Designing an antibody against a DUF4177 domain-containing protein

The site on this Rhodobacterales protein poses a mixed chemical problem. Hydrophobic side chains on a helix and the neighbouring strands lie among acidic and basic ones, so a binder must cover nonpolar surface while accommodating nearby charges. The binder is an antibody Fv, with residues numbered sequentially along each chain rather than by an antibody convention.

Target: MSTWEYKVVPAPKKGTKVRGIKGPEERFAHTLETLMNEMGIIGWEFQRVEILPSLERSGLTGTTTEWRNILVFRRPRTEKN

Starting design: VH: QVQLQQSDAELVKPGASVKISCKASGYDLIYYLVHWVKQKPEQGLEWIGYIMAVIDEIKYNEKFKGKATLTADKSSSTAYMQLNSLTSEDSAVYFCKMGLPSYWGQGTTLTVSS VL: DIVMTQSQKFMSTSLGNRVSVTCKASQNVGNRVAWFQQKPGQSPKTLIYSASTRNSGVPDRFTGSGSGTDFTLTINNVQSEDLAEYFCQQYYGTTTTFGGGTKLEIK

This is the structural model for those sequences.
Amino acid sequence: MSTWEYKVVPAPKKGTKVRGIKGPEERFAHTLETLMNEMGIIGWEFQRVEILPSLERSGLTGTTTEWRNILVFRRPRTEKN
Amino acid sequence: QVQLQQSDAELVKPGASVKISCKASGYDLIYYLVHWVKQKPEQGLEWIGYIMAVIDEIKYNEKFKGKATLTADKSSSTAYMQLNSLTSEDSAVYFCKMGLPSYWGQGTTLTVSS
Amino acid sequence: DIVMTQSQKFMSTSLGNRVSVTCKASQNVGNRVAWFQQKPGQSPKTLIYSASTRNSGVPDRFTGSGSGTDFTLTINNVQSEDLAEYFCQQYYGTTTTFGGGTKLEIK
Repeated sequence: MSTWEYKVVPAPKKGTKVRGIKGPEERFAHTLETLMNEMGIIGWEFQRVEILPSLERSGLTGTTTEWRNILVFRRPRTEKN
Repeated sequence: QVQLQQSDAELVKPGASVKISCKASGYDLIYYLVHWVKQKPEQGLEWIGYIMAVIDEIKYNEKFKGKATLTADKSSSTAYMQLNSLTSEDSAVYFCKMGLPSYWGQGTTLTVSS
Repeated sequence: DIVMTQSQKFMSTSLGNRVSVTCKASQNVGNRVAWFQQKPGQSPKTLIYSASTRNSGVPDRFTGSGSGTDFTLTINNVQSEDLAEYFCQQYYGTTTTFGGGTKLEIK
């Protein structure tokens, strides 16, 4: 049986200025594409994007909900033997 | 535009350690493979390893295990390579490189001299 | 380890000529090959990635071809600024290796 390892990656928040890419939407898409391709080079397969609530403390007595944009990747576990 | 800035040239004695930095302007390098490459004068390029800080993944060329240690500071988006137990064989120019297409740092010259 | 072999260490040509730099992988690497240009005292510059995709700002007289194990960088209409050393690199899997380099000279 094969098993999987997973990585949960916080989504990048900004696009990078790149020669030949001028708009903020296109820069952001380029940033995500590059991240996914870099992950792919080292064997990680993209699965999905998720937006999940996280309850976090706010001040001394309060709480707030932070919505986290995450990317989920997986790859087969490496067996040394 | 993406530019990788490395720390300044180093002149050190045998047996010492050195830590070379690599920082991308306007780019959060923790999201990408940061490779380190050695080049001795009149010789080719030799891959040392990579770090991808956002997933805490490091891979070394076996030749450099024990010689090189790759780290990153996520808060400052800076990658580091430490070289230990320096000898004259470690005298070289060291590059960081990042991303696809690759972006190269300017190189850091290390001179190990008794 | 995947060995990248550039069998010609030196090549000579004349301005305006066409020259081809070859690189052979010891195993199939698909199209995961890049080509770099390095002039003396400078950092390498990416010319080609994915075997045939030109990097932004690279003149179209530089072309990459091949897949699997045999790869070629072709320089058409060689210019004086093309005098440099050229390296191939494989990035198949989690490790990477470089070819030994090919120095291009003008007669």

All structures and binding effects here are computed, not measured. Each mutant is built on the current lead, initially the starting design, and compared with it.

Problem 1. What follows from heavy-chain Tyr32Asn + Leu33Ala in CDR-H1, combined with light-chain Arg32Tyr in CDR-L1? Solution. The mutant is a poorer predicted binder and is set aside. Heavy-chain Tyr32 lies against target Thr34 and Leu35, whereas Asn meets Glu38 instead. Ala33 keeps the backbone hydrogen bond to target Glu38 but loses leucine's packing against Glu38, Ile41 and Ile42. Light-chain Tyr32 finds no stable partner. Reduced coverage of the helix is a plausible cause, though no substitution is isolated.

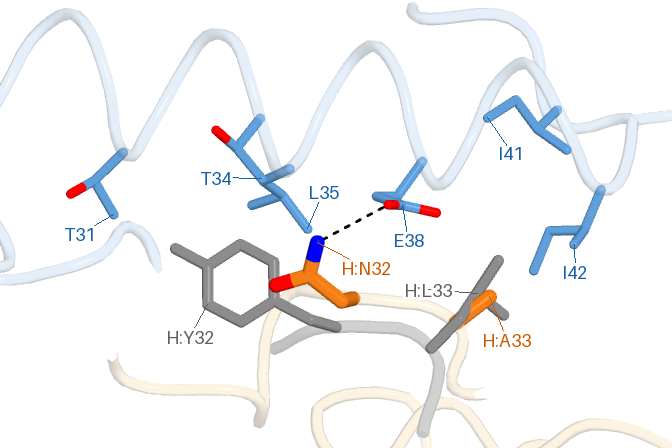
Heavy-chain Tyr32Asn + Leu33Ala near target Thr34, Leu35, Glu38, Ile41 and Ile42, with old side chains gray, new ones orange and target residues blue. These views use one predicted model apiece and draw its polar contacts as dashes; some don't hold up in repeat predictions, and the text doesn't count them.

Problem 2. How does heavy-chain Met52Tyr, in CDR-H2, fare? Solution. It is predicted to improve binding and becomes the current lead. Methionine contacts target Met39 alone, while the tyrosine spans Glu38, Met39 and Ile42, suggesting that a broad ring covers this helical surface better. The pose also shifts: heavy-chain Tyr31 trades target Val9 and Leu35 for Thr16 and Thr31, so the gain may not be entirely local.

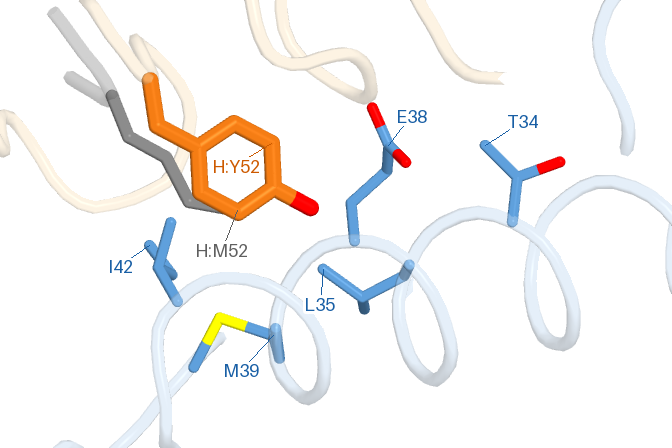
Heavy-chain Met52Tyr beside target Glu38, Met39 and Ile42.

Problem 3. What does heavy-chain Glu57Arg do in CDR-H2? Solution. The predicted effect is strongly negative, and the lead stands. Glu57 accepts a hydrogen bond from target Trp44 and forms a salt bridge with Arg75. Arginine can do neither and would bring positive charge toward Arg75. That explanation is an inference, since the mutant cannot be placed reliably on the target.

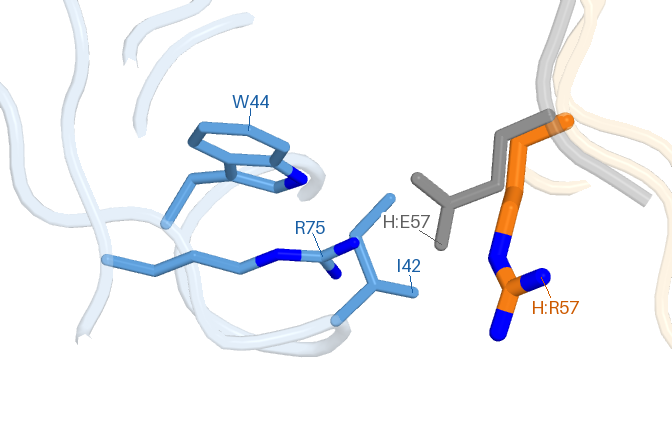
Heavy-chain Glu57Arg with target Ile42, Trp44 and Arg75.

Problem 4. Does heavy-chain Leu100Lys, in CDR-H3, alter binding? Solution. Predicted binding is essentially unchanged, so leucine stays. Leu100 rests against target Ile41, while lysine only grazes Ile41 and Glu38, without forming a salt bridge. The leucine contact appears to contribute little.

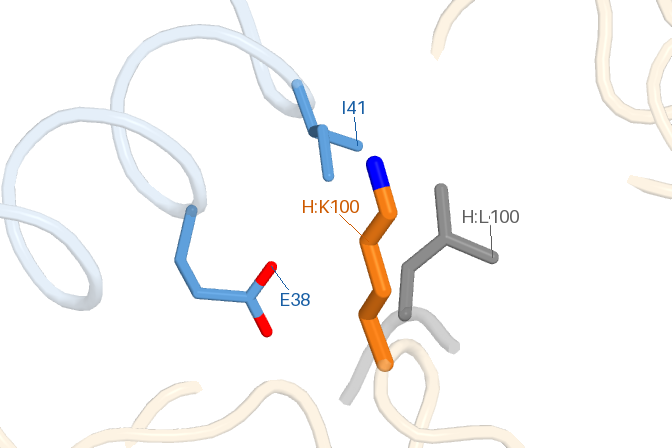
Heavy-chain Leu100Lys near target Glu38 and Ile41.

Problem 5. What happens with heavy-chain Tyr32Leu + Tyr50Lys + Leu100Phe, spanning all three heavy-chain CDRs? Solution. The combination is predicted to impair binding severely and is dropped. In the lead, these positions contact target Thr34, Ile42 and Ile41, respectively; the mutant has no dependable modelled arrangement. Losing the tyrosine rings or putting charge beside Ile42 could be responsible, but the effects cannot be separated.

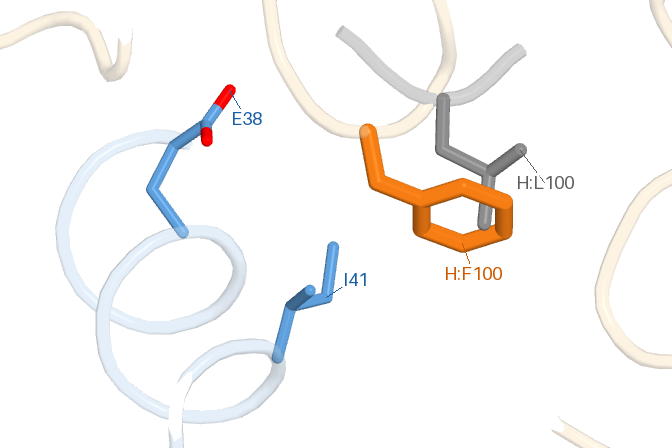
Heavy-chain Leu100Phe near target Glu38 and Ile41.

Problem 6. How does heavy-chain Tyr52Arg compare with the current lead? Solution. It is a much poorer predicted binder, and tyrosine stays. Arginine forms a salt bridge with target Glu38 but gives up the ring's packing across Glu38, Met39 and Ile42. The binder shifts, and heavy-chain Asp28 and Tyr31 lose target Thr16. An ion pair apparently cannot replace nonpolar coverage here.

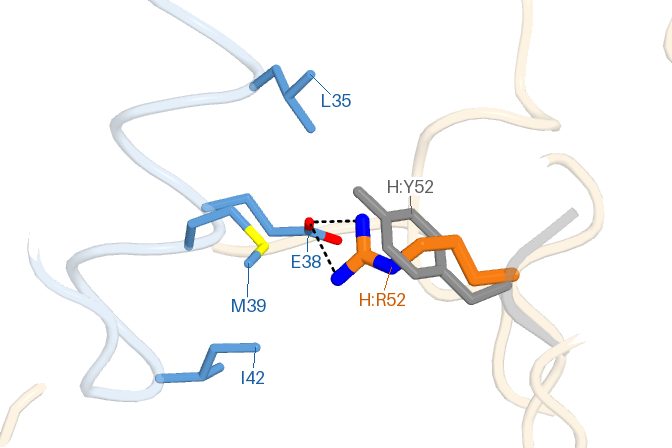
Heavy-chain Tyr52Arg near target Glu38, Met39 and Ile42, with the old binder superimposed on the new pose.

Problem 7. What is the effect of heavy-chain Leu33Tyr + Tyr52Leu + Gly99Asn, one in each heavy-chain CDR? Solution. The predicted effect is sharply negative, leaving the lead in place. Leu33 and Tyr52 both lie against target Glu38 and Ile42, and Gly99 just brushes Glu38. Rearranging bulk around this shared patch may spoil the fit, but the mutant's position is too uncertain to show how, or which substitution matters.

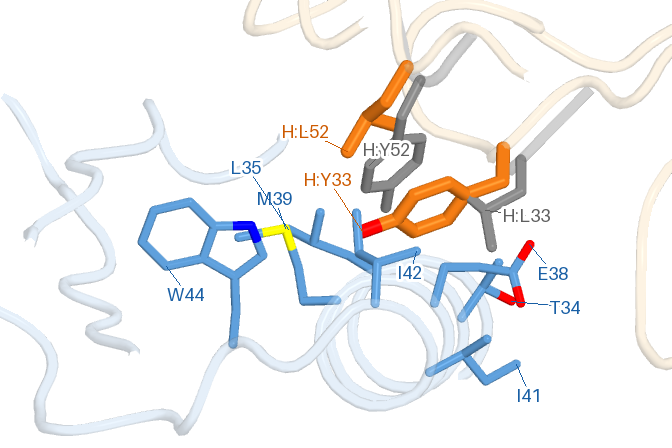
Heavy-chain Leu33Tyr + Tyr52Leu near target Glu38, Met39, Ile41 and Ile42, with the mutant superimposed on the earlier pose.

Problem 8. What does light-chain Thr94Arg do in CDR-L3? Solution. This mutant is a better predicted binder and takes over as the current lead. Threonine has no persistent target contact in the preceding lead, whereas arginine reaches Ile42 and Arg75. The added packing seems to outweigh the closeness of like charges, perhaps helped by heavy-chain Glu57, which already pairs with target Arg75.

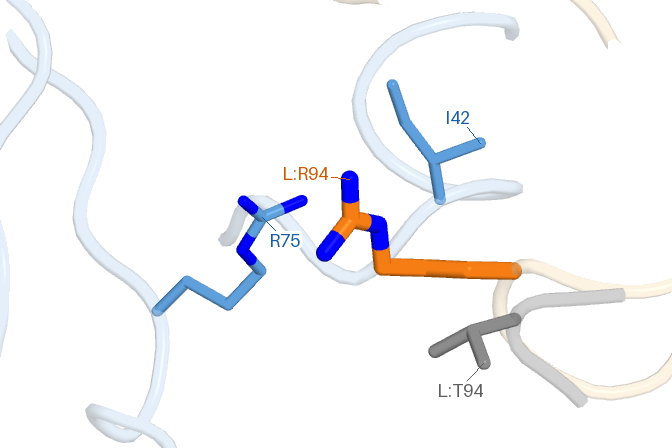
Light-chain Thr94Arg beside target Ile42 and Arg75.

Problem 9. How do heavy-chain Tyr31Asn + Leu33Thr, in CDR-H1, perform together with light-chain Gly93Thr, in CDR-L3? Solution. They are predicted to impair binding and are not adopted. Tyr31 covers target Pro12, Thr16 and Thr31, while Asn makes only glancing contacts. Thr33 adds a hydrogen bond to target Glu38 but loses leucine's packing, including Ile41 and Ile42. Light-chain Thr93 hardly touches the target. The extra hydrogen bond probably fails to repay the lost surface, although blame cannot be assigned individually.

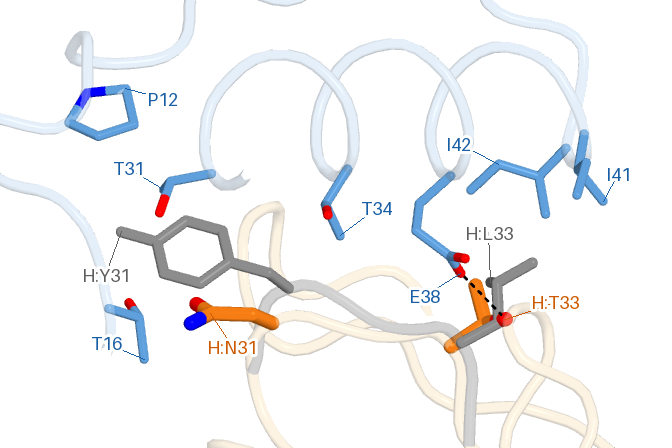
Heavy-chain Tyr31Asn + Leu33Thr with target Pro12, Thr16, Thr31, Glu38, Ile41 and Ile42.

Problem 10. What comes of heavy-chain Tyr52Phe? Solution. The predicted effect is neutral, and tyrosine is retained. Phenylalanine keeps the contacts with target Glu38 and Met39 and also touches Ile42. Alongside the methionine and arginine results, this suggests that the aromatic ring matters and the hydroxyl is dispensable.

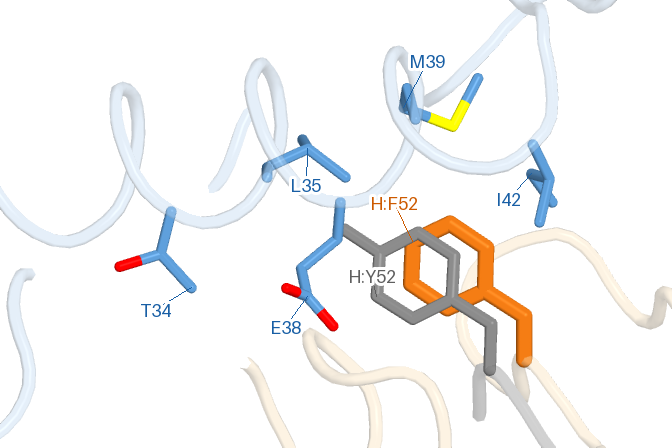
Heavy-chain Tyr52Phe beside target Glu38, Met39 and Ile42.

Problem 11. How does heavy-chain Asp28Gly, in CDR-H1, affect binding? Solution. There is no appreciable predicted change, so Asp28 remains. Its contact with target loop residue Thr16 mostly disappears, while heavy-chain Tyr31 gains target Leu35. The loop contact is either minor or compensated.

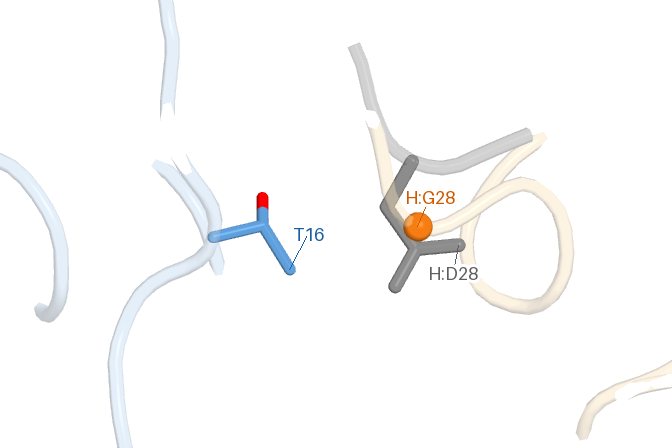
Heavy-chain Asp28Gly near target Thr16.

Problem 12. What results from heavy-chain Tyr32Ala + Gly99Leu with light-chain Gly93Leu? Solution. The mutant is a far poorer predicted binder and is discarded. Heavy-chain Ala32 loses the ring's contact with target Thr34, and heavy-chain Tyr31 leaves Thr16. Heavy-chain Leu99 gains target Ile41, while light-chain Leu93 only skims Ile41, Ile42 and Gly43. New contacts do not rescue the combination; losing the ring or replacing the flexible glycines may be costly.

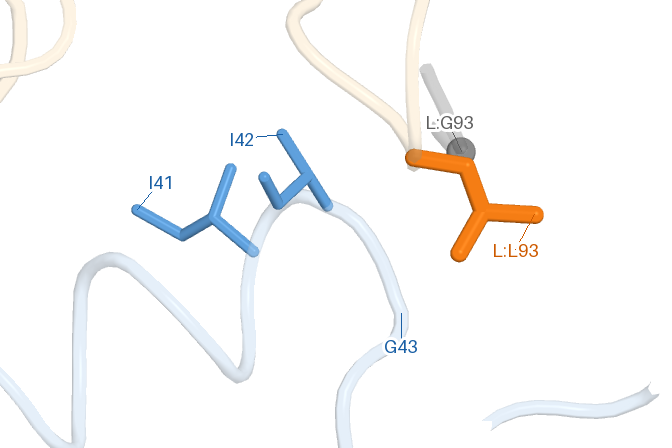
Light-chain Gly93Leu near target Ile41, Ile42 and Gly43.

Problem 13. What results from heavy-chain Val54Leu, in CDR-H2, with light-chain Gly93Thr + Thr96Asn, in CDR-L3? Solution. The predicted effect is positive, and all three enter the current lead. Valine scarcely reaches target Leu35, but the longer leucine settles against both Leu35 and strand residue Val9. Heavy-chain Tyr31 also gains Leu35. Neither new light-chain residue holds a target contact, so improved hydrophobic packing is a reasonable explanation, though Val54Leu is not tested alone.

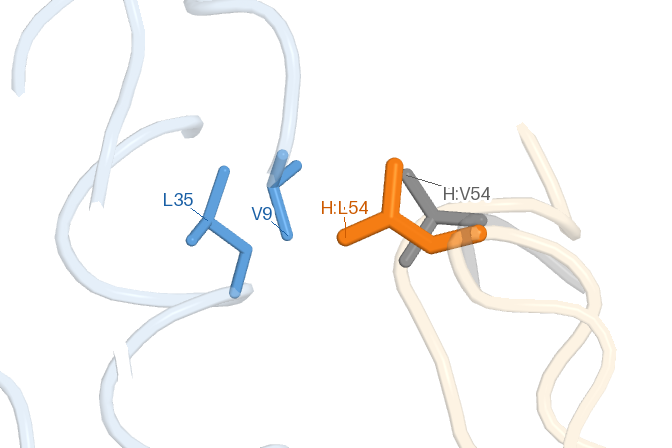
Heavy-chain Val54Leu beside target Val9 and Leu35.

Problem 14. What does heavy-chain Ile30Ala do in CDR-H1? Solution. Predicted binding stays about level, and the lead is kept. Neither side chain engages the target consistently, which may explain the tolerance. A new contact between heavy-chain Tyr27 and target Arg19 brings no evident benefit.

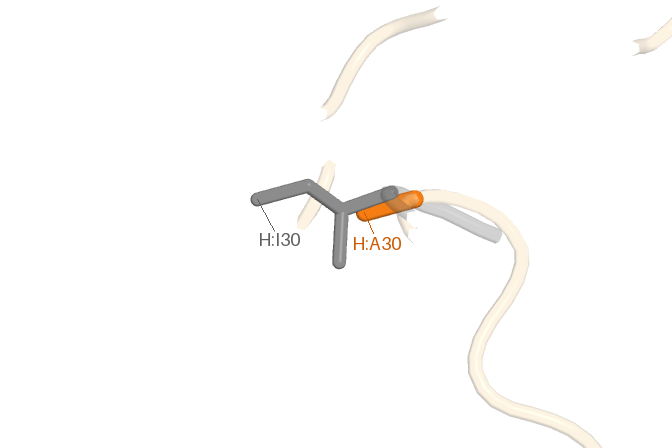
Heavy-chain Ile30Ala, with no target residue close enough to draw.

Problem 15. How does heavy-chain Glu57Asp fare? Solution. It is predicted to impair binding, so glutamate stays. Aspartate keeps the charge but loses both the hydrogen bond to target Trp44 and the salt bridge with Arg75. Heavy-chain Ile55 also loses Trp44, and light-chain Arg94 loses Arg75. The shorter side chain apparently cannot reach its partners.

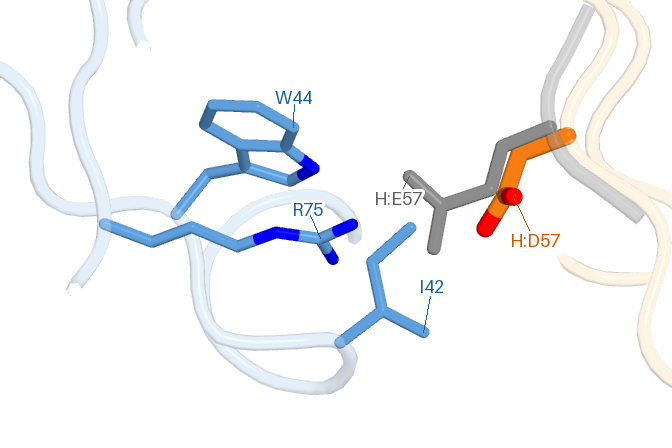
Heavy-chain Glu57Asp with target Ile42, Trp44 and Arg75.

Problem 16. What is the effect of heavy-chain Ser102Gly in CDR-H3? Solution. The mutant is a comparable predicted binder and is not carried forward. Neither residue has a lasting target contact. Heavy-chain Tyr52 loses target Ile42, seemingly at little cost.

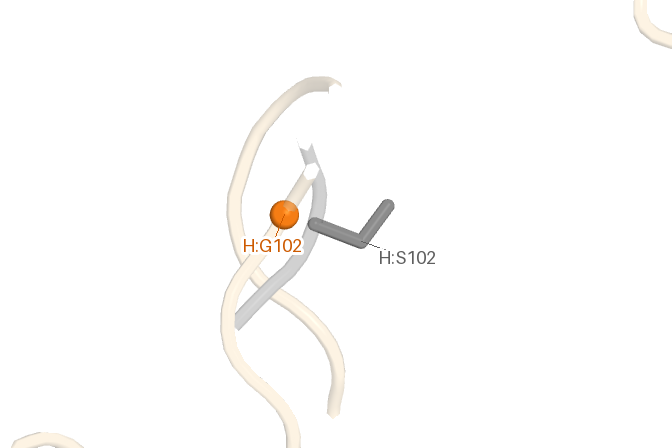
Heavy-chain Ser102Gly, with no target residue within drawing range.

Problem 17. Does light-chain Asn31Thr, in CDR-L1, alter binding? Solution. The predicted effect is negligible, and Asn31 remains. One small polar residue replaces another, and neither maintains contact with the target, so there is probably little to gain or lose.

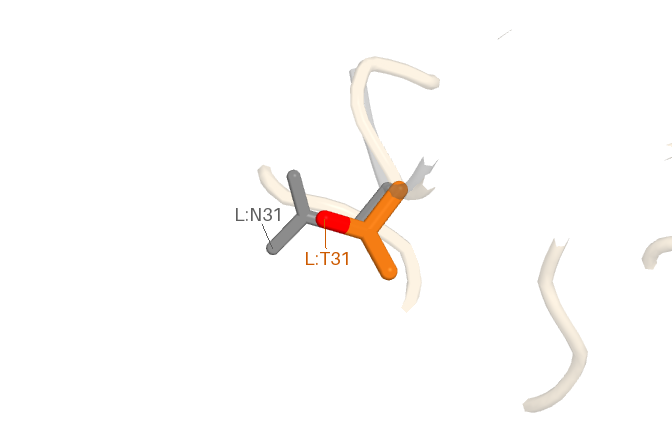
Light-chain Asn31Thr, with no target residue near enough to show.

Problem 18. What does heavy-chain Tyr32Asp do in CDR-H1? Solution. It is predicted to impair binding greatly, and tyrosine is kept. The ring's contact with target Thr34 gives way to a carboxylate close to Glu38, and heavy-chain Asp28 loses target Thr16. Lost packing and charge repulsion probably combine. The earlier mutants with Asn, Leu or Ala here also fare worse, consistent with a need for the ring, although each carries other substitutions.

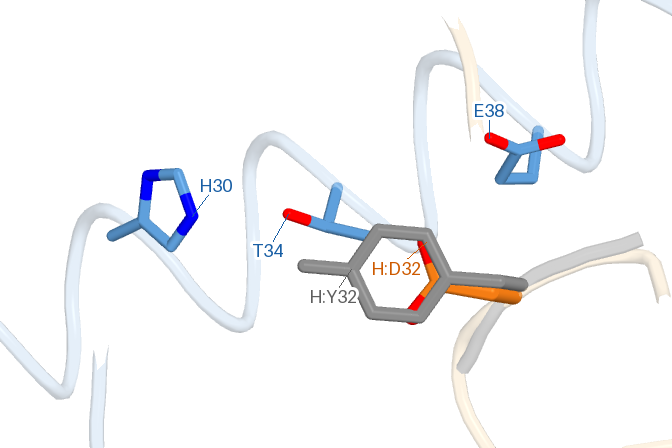
Heavy-chain Tyr32Asp near target His30, Thr34 and Glu38.

The best design is the lead from Problem 13, carrying heavy-chain Met52Tyr + Val54Leu and light-chain Gly93Thr + Thr94Arg + Thr96Asn. It is a far better predicted binder than the starting design, and its interface is modelled with confidence.

Final design: VH: QVQLQQSDAELVKPGASVKISCKASGYDLIYYLVHWVKQKPEQGLEWIGYIYALIDEIKYNEKFKGKATLTADKSSSTAYMQLNSLTSEDSAVYFCKMGLPSYWGQGTTLTVSS VL: DIVMTQSQKFMSTSLGNRVSVTCKASQNVGNRVAWFQQKPGQSPKTLIYSASTRNSGVPDRFTGSGSGTDFTLTINNVQSEDLAEYFCQQYYTRTNTFGGGTKLEIK

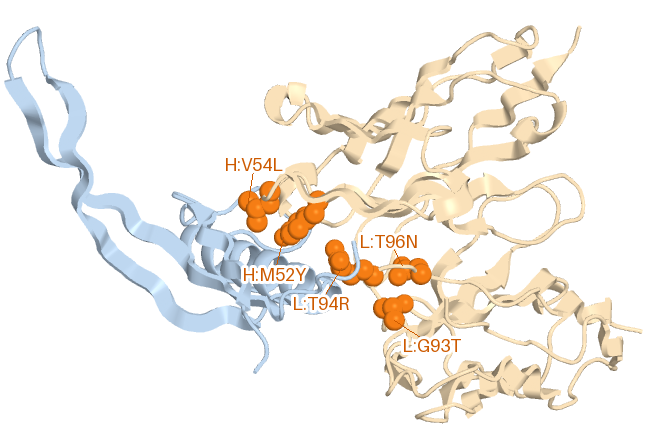
The whole final complex, with the target pale blue, the binder pale orange and side chains that differ from the start as orange spheres.

The predictions favor broad, largely nonpolar coverage of the target helix from Thr31 to Ile42. Heavy-chain position 52 prefers an aromatic ring, Tyr or Phe, against target Glu38, Met39 and Ile42, and heavy-chain Tyr32 is worth keeping on Thr34. Evidence from combined substitutions also supports heavy-chain Tyr31, Leu33 and Tyr50, and a leucine at heavy-chain position 54 that reaches target Val9 and Leu35.

Beside the helix, the predictions favor heavy-chain Glu57, with both the charge and the length to engage target Trp44 and Arg75, and the long side chain of light-chain Arg94 against Ile42 and Arg75. Heavy-chain positions 28, 30, 100 and 102 and light-chain position 31 tolerate the substitutions tried. The changes to avoid are an acid at heavy-chain position 32, a shortened or positive side chain at heavy-chain position 57, and trading packing on the helix for a polar bond to target Glu38.